TusD is a sulfurtransferase from Gammaproteobacteria. The site considered here combines its C-terminal strand with the face of a neighboring helix.

Target sequence: MQINLLVTGDAFSSQAGQSALQFARAAIARGHQITQVFFYQDGVTQASDAQVPLADEFDAPHAWSRFARQHDVRLVVCVSAAERRGVLNQEQAIDAGKTVFNVHPDFHIEGLGVMHDASFTADRTVTFK

Starting minibinder, 63 residues: RRRREMVIFFDNYYIVSYDEDGEPVVEPERELTEEEKREAEEFYRAFGFDSLEELVRDALGPQ

A model of the two together, with the target as the first chain:
Amino acid sequence: MQINLLVTGDAFSSQAGQSALQFARAAIARGHQITQVFFYQDGVTQASDAQVPLADEFDAPHAWSRFARQHDVRLVVCVSAAERRGVLNQEQAIDAGKTVFNVHPDFHIEGLGVMHDASFTADRTVTFK
Amino acid sequence: RRRREMVIFFDNYYIVSYDEDGEPVVEPERELTEEEKREAEEFYRAFGFDSLEELVRDALGPQ
């Protein structure tokens, strides 16, 4: 089965990112495919490399990056949700007149239209809040 | 120590909690139609399980 994930929970105040990643690994172990992981609403904070977790906390951007590289999974972040929450790539920072950007480079910032169209590439979407 | 999270399958909101023995309890947030129940069954059957609780236990437990 082709499965997309939608993560809307924050990196530190929610288990959504950790649970989604555990589910993704279990699905792959059972012969399913994870094609894309979408980060929306508060879930866009999973992509920030400007966060400093404690040693025993989920290190979201690096955990997702390792998973994505290992399994060739696309990590997609909603552009408007990211901007409102201070998650920027270099292009967005330049366009907004900012001097800093903080998205982990393995995450792709896209508009909702692109994310919506991509959702038709999977048999099922599973959402974690 | 206990986890509560919301997992949505096919637009169906489910609440996952764990009892005192660490076993997952999966409950829909709202009453489901017969079609929605059938879709959930097809999903956990595709993973080789007989319930969402078994799927959640395999994927997320033990914590």

Initially, the binder's first strand pairs with the target backbone at T127 and K129, while its helices cover a nonpolar patch around target F23 and form salt bridges with R30 and R124. All structures and binding outcomes described here come from computation, not measurement.

## Candidate 1

Predicted affinity for the F9E/E39R variant goes up. Binder F9 lay against target V126, whereas E9 pairs with the T127 backbone and forms a salt bridge with K129. The binder strand shifts register by one residue, placing I8 on target F128 and F10 on V126. Binder R39, unlike E39, engages target R124, through packing and a backbone hydrogen bond despite their like charges. Both mutations are kept.

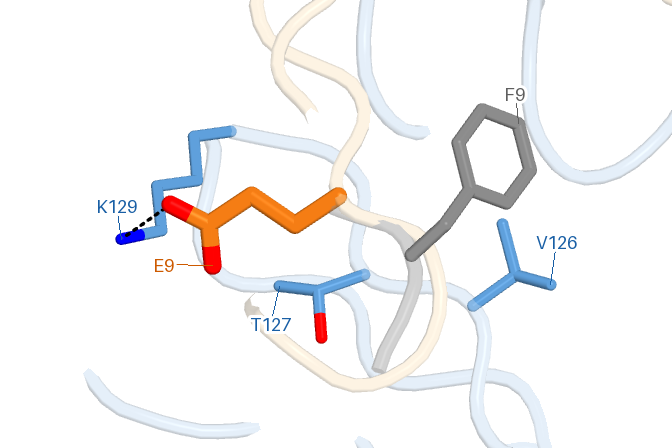
F9E beside target V126, T127 and K129, with the old side chain gray, the new one orange and target residues blue. Dashes in these pictures mark polar contacts in a single prediction; the discussion ignores those that don't recur across predictions.

## Candidate 2

D11E/N12Q/A59W likely disfavors complex formation strongly, and no reliable bound structure emerges. Binder D11 and N12 had little or no target contact, but A59 rested on target F23, where tryptophan may be too bulky.

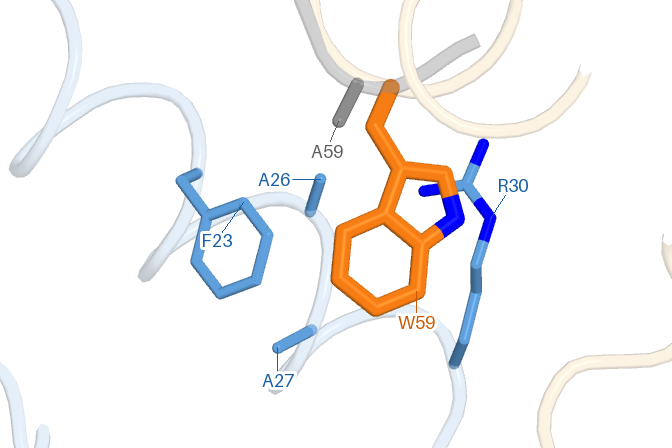
A59W with target F23, A26, A27 and R30.

## Candidate 3

The R39M/F47N variant's predicted grip is far looser, its placement uncertain. Binder F47 lay among target I3, F23, A27, R30 and H32, a largely nonpolar pocket that small, polar asparagine probably fills poorly. Replacing binder R39 beside target R124 may also contribute.

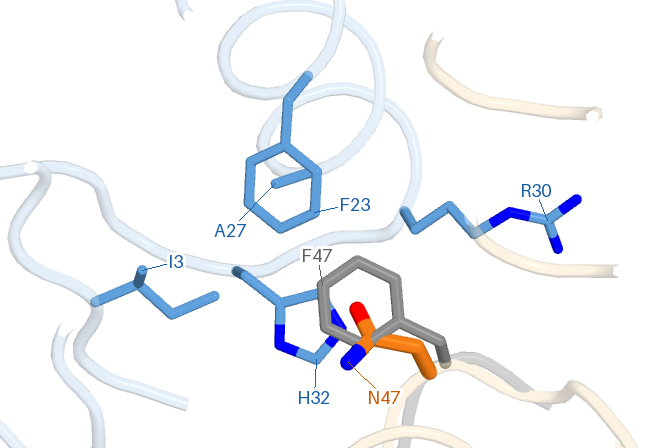
F47N with target I3, F23, A27, R30 and H32.

## Candidate 4

Introducing R39K/E42R/L55Y is expected to lower binding sharply, leaving no well-defined complex. E42R turns the salt-bridge partner of target R124 into a like charge, a plausible source of repulsion. The other mutations alter side chains that touched target R124 and F23.

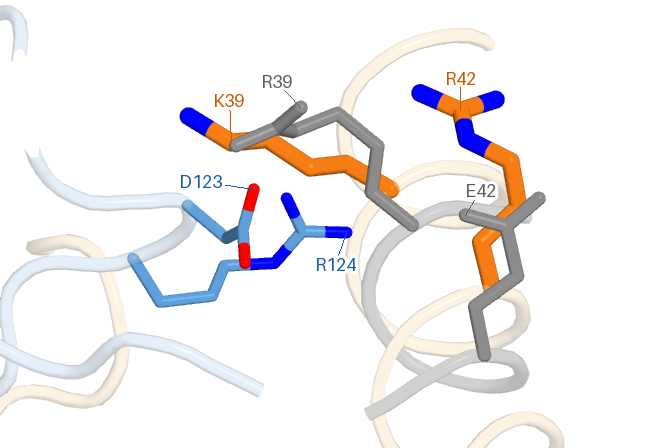
R39K and E42R with target D123 and R124.

## Candidate 5

Predicted affinity for M6S/V7K/L60Q falls steeply, and the binder cannot be placed reliably. Binder L60 covered target S19, Q22 and F23, where glutamine would offer less nonpolar surface. V7K may also bring positive charge too near target K129.

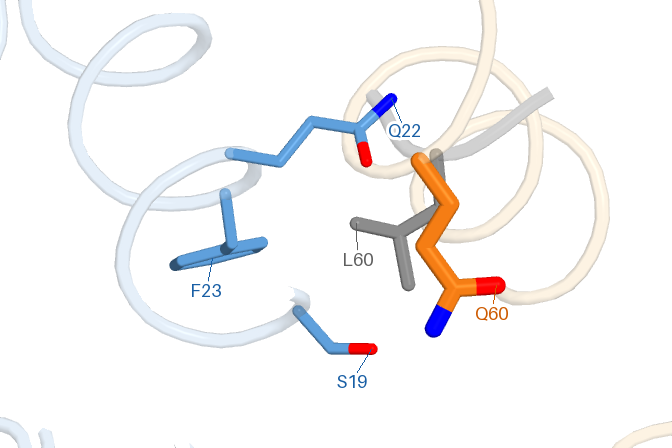
L60Q, overlaid on the earlier pose, with target S19, Q22 and F23.

## Candidate 6

V7L/E9K/F43Y likely hinders complex formation severely, giving no dependable binding mode. E9K reverses the charge facing target K129. Binder F43 nestled against target M1, I3, F23, R124 and V126, where burying a tyrosine hydroxyl could be costly.

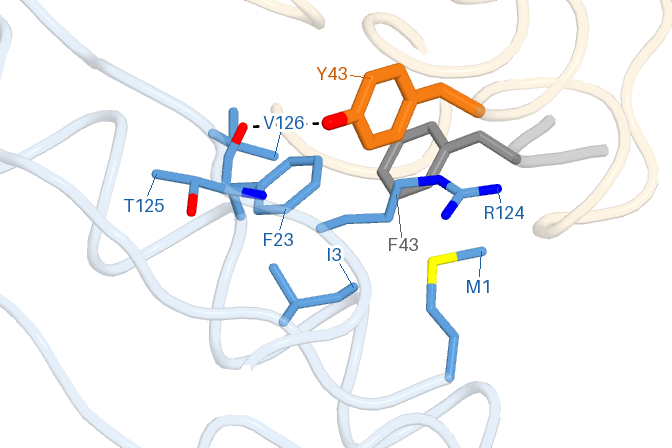
F43Y with target M1, I3, F23, R124 and V126.

## Candidate 7

The I8Q/L55K variant's modelled hold is much weaker, with no clear docking position. Binder I8 and L55 leaned on target F128 and F23, respectively. Polar or charged replacements presumably suit these aromatic rings less well.

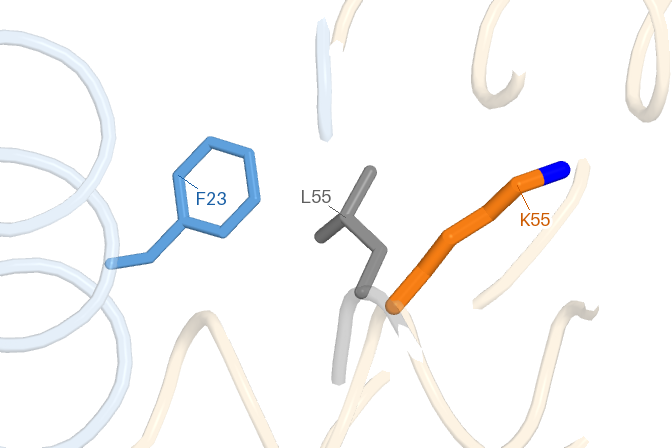
L55K with target F23.

## Candidate 8

Introducing F10L/E42M/F49V is predicted to reduce binding greatly, leaving the geometry unresolved. The binder gives up aromatic rings that met target V126 and R30, along with its salt bridge to R124. Any of these losses could be responsible.

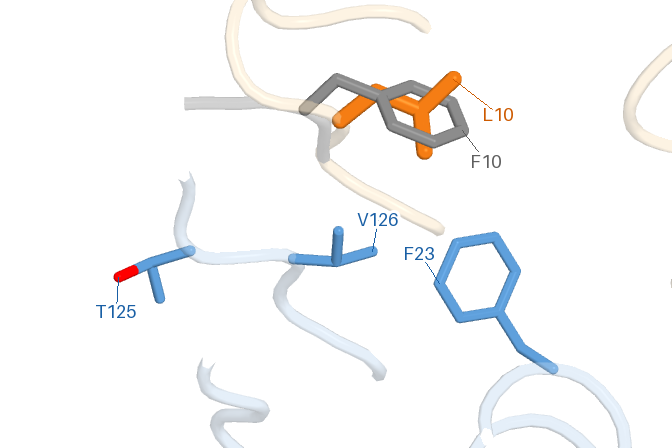
F10L with target F23, T125 and V126.

## Candidate 9

Computed affinity for F43L/F47E/F49K drops sharply, and no convincing complex appears. Binder F43 and F47 covered the patch around target F23, so shrinking one and charging the other probably dismantles the hydrophobic core of the interface. F49K adds a like charge near target R30.

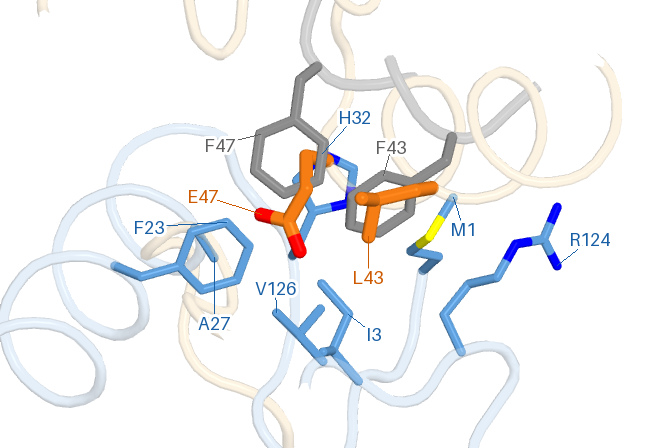
F47E and F43L, overlaid on the earlier pose, with target I3, F23, A27 and V126.

## Candidate 10

E9W/L55A likely works strongly against complex formation, and the binder's position becomes uncertain. Tryptophan cannot preserve the salt bridge to target K129, and alanine may be too short to reach target F23 as leucine did.

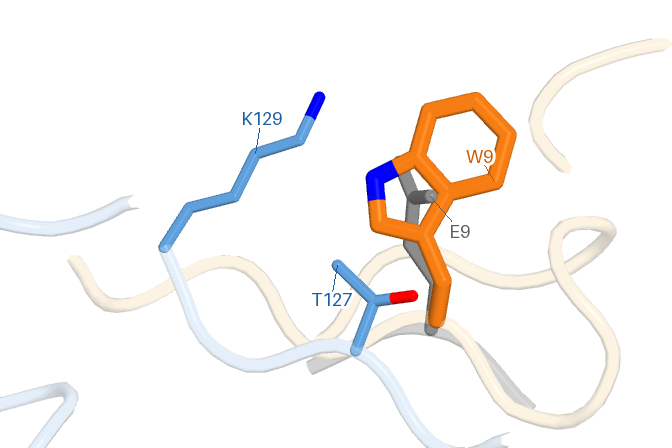
E9W with target T127 and K129.

## Candidate 11

The D11S/E42W/A46E variant's expected grip is much looser, without a trustworthy bound arrangement. E42W removes the salt bridge to target R124. Binder A46 made a backbone hydrogen bond to target H32, where glutamate may be crowded, while D11 only grazed the target.

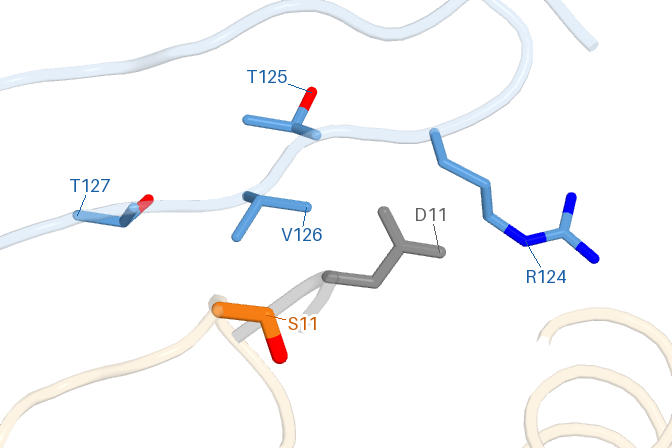
D11S, overlaid on the earlier pose, with target R124 through T127.

## Candidate 12

Introducing V7L/E9I/A59I is predicted to raise binding above candidate 1, until now the best design so far. Binder L7 and I9 preserve the backbone pairing, with I9 exchanging a salt bridge for packing against target T127 and K129. Binder I59 keeps alanine's contact with target F23, reaches A26 and adds a backbone hydrogen bond to Q22. Fuller packing may explain the gain, and all three mutations carry forward.

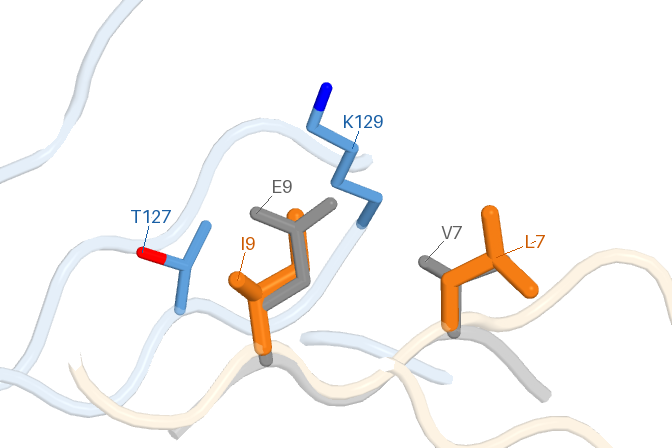
E9I and V7L with target T127 and K129.

## Candidate 13

Predicted affinity for D11G/R39E/A46R goes far down, with no credible placement. In the best design so far, binder D11 forms a salt bridge with target R124 and pairs with the T125 backbone. Glycine removes that charge and may loosen the loop. R39E forfeits arginine's hydrogen bond to target D123, and A46R may crowd target H32.

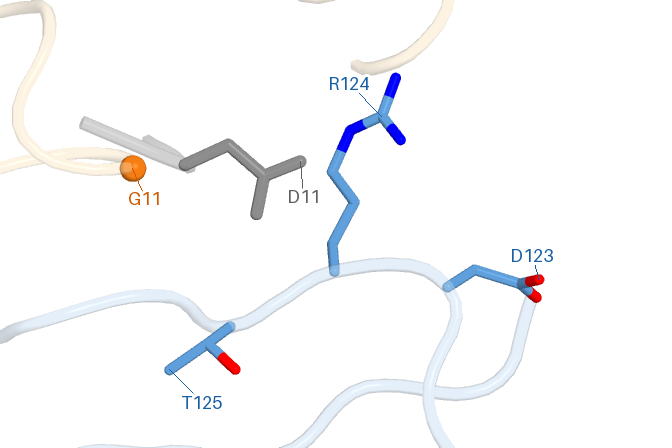
D11G with target D123, R124 and T125.

## Candidate 14

L7E/Y14E/A46S likely leaves complex formation about the same. Binder E7 loses packing against target K129 but retains the backbone bond, as S46 does with target H32. Binder position 14 has no lasting contact either way, and F43 gains contact with target I3. Candidate 12 remains the best design so far.

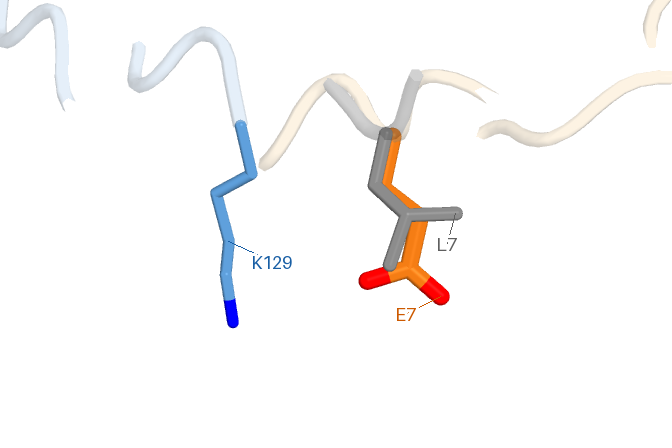
L7E with target K129.

## Candidate 15

The L7A/F10Y/R39F variant's computed grip is far looser. Binder A7 moves onto target F128, and the backbone bonds from positions 7 and 9 to target K129 and T127 disappear. Binder Y10 only brushes target V126, although F39 still engages R124. Disrupted strand pairing is the probable cause, but it cannot be assigned to one mutation.

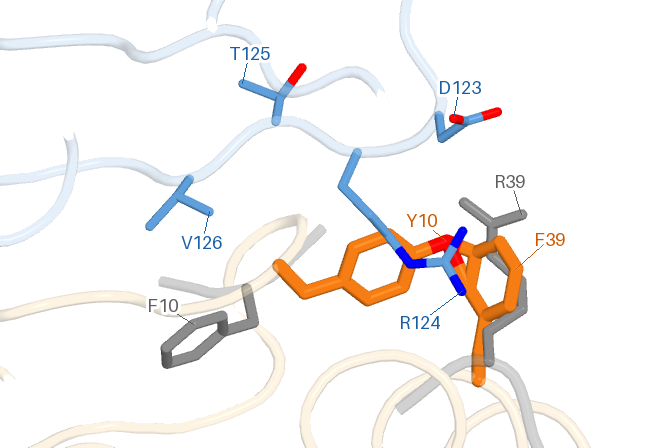
R39F and F10Y with target D123 through V126.

## Candidate 16

Introducing I9E/Y13G/S17T is expected to raise binding over candidate 12, and the mutations are kept. Binder E9 restores the salt bridge to target K129 while remaining paired with T127. Binder M6 moves from target S19 to K129, and D11 gains packing against T125. Positions 13 and 17, in the binder's second strand, make no persistent target contact before or after, so contacts cannot explain any part they play.

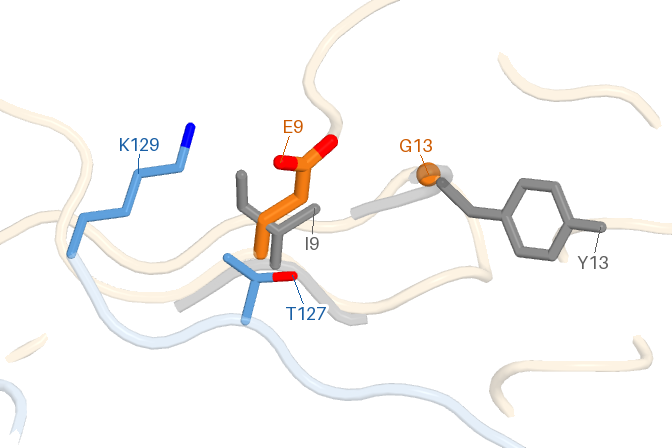
I9E and Y13G with target T127 and K129.

## What the predictions favor

Candidate 16 is the best design overall. It carries V7L/F9E/Y13G/S17T/E39R/A59I and is predicted to bind far better than the starting design.

Final sequence: RRRREMLIEFDNGYIVTYDEDGEPVVEPERELTEEEKRRAEEFYRAFGFDSLEELVRDILGPQ

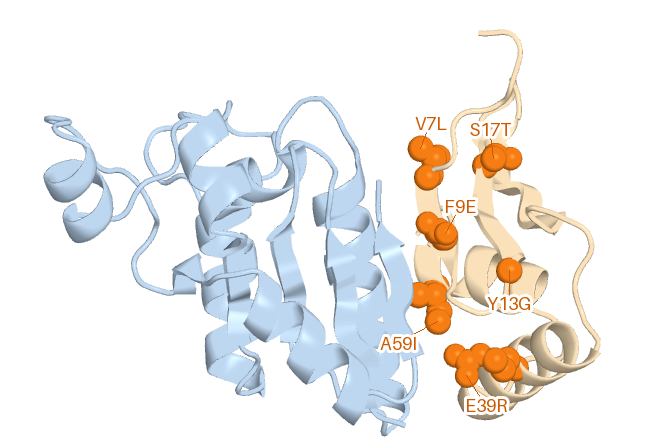
The whole final complex, with the target pale blue, the binder pale orange and side chains that differ from the start as orange spheres.

The predictions favor a binder whose backbone at positions 7, 9 and 11 pairs with target K129, T127 and T125, with nonpolar I8 and F10 resting on target F128 and V126. Binder position 9 accommodates glutamate for a salt bridge or isoleucine for packing. The patch around target F23 calls for hydrophobic cover, supplied by binder F43 and F47 and aliphatic I59 and L60. At the rim, acidic binder E42 and D58 complement target R124 and R30, R39 lies against R124, and position 46 suits a small residue such as alanine or serine.

Because the mutations come in groups, the cautions are inferences. The predictions argue against polar replacements or oversized side chains around target F23, positive charge at binder positions 7, 9 and 42, loss of the E42 salt bridge, and changes that break the strand pairing.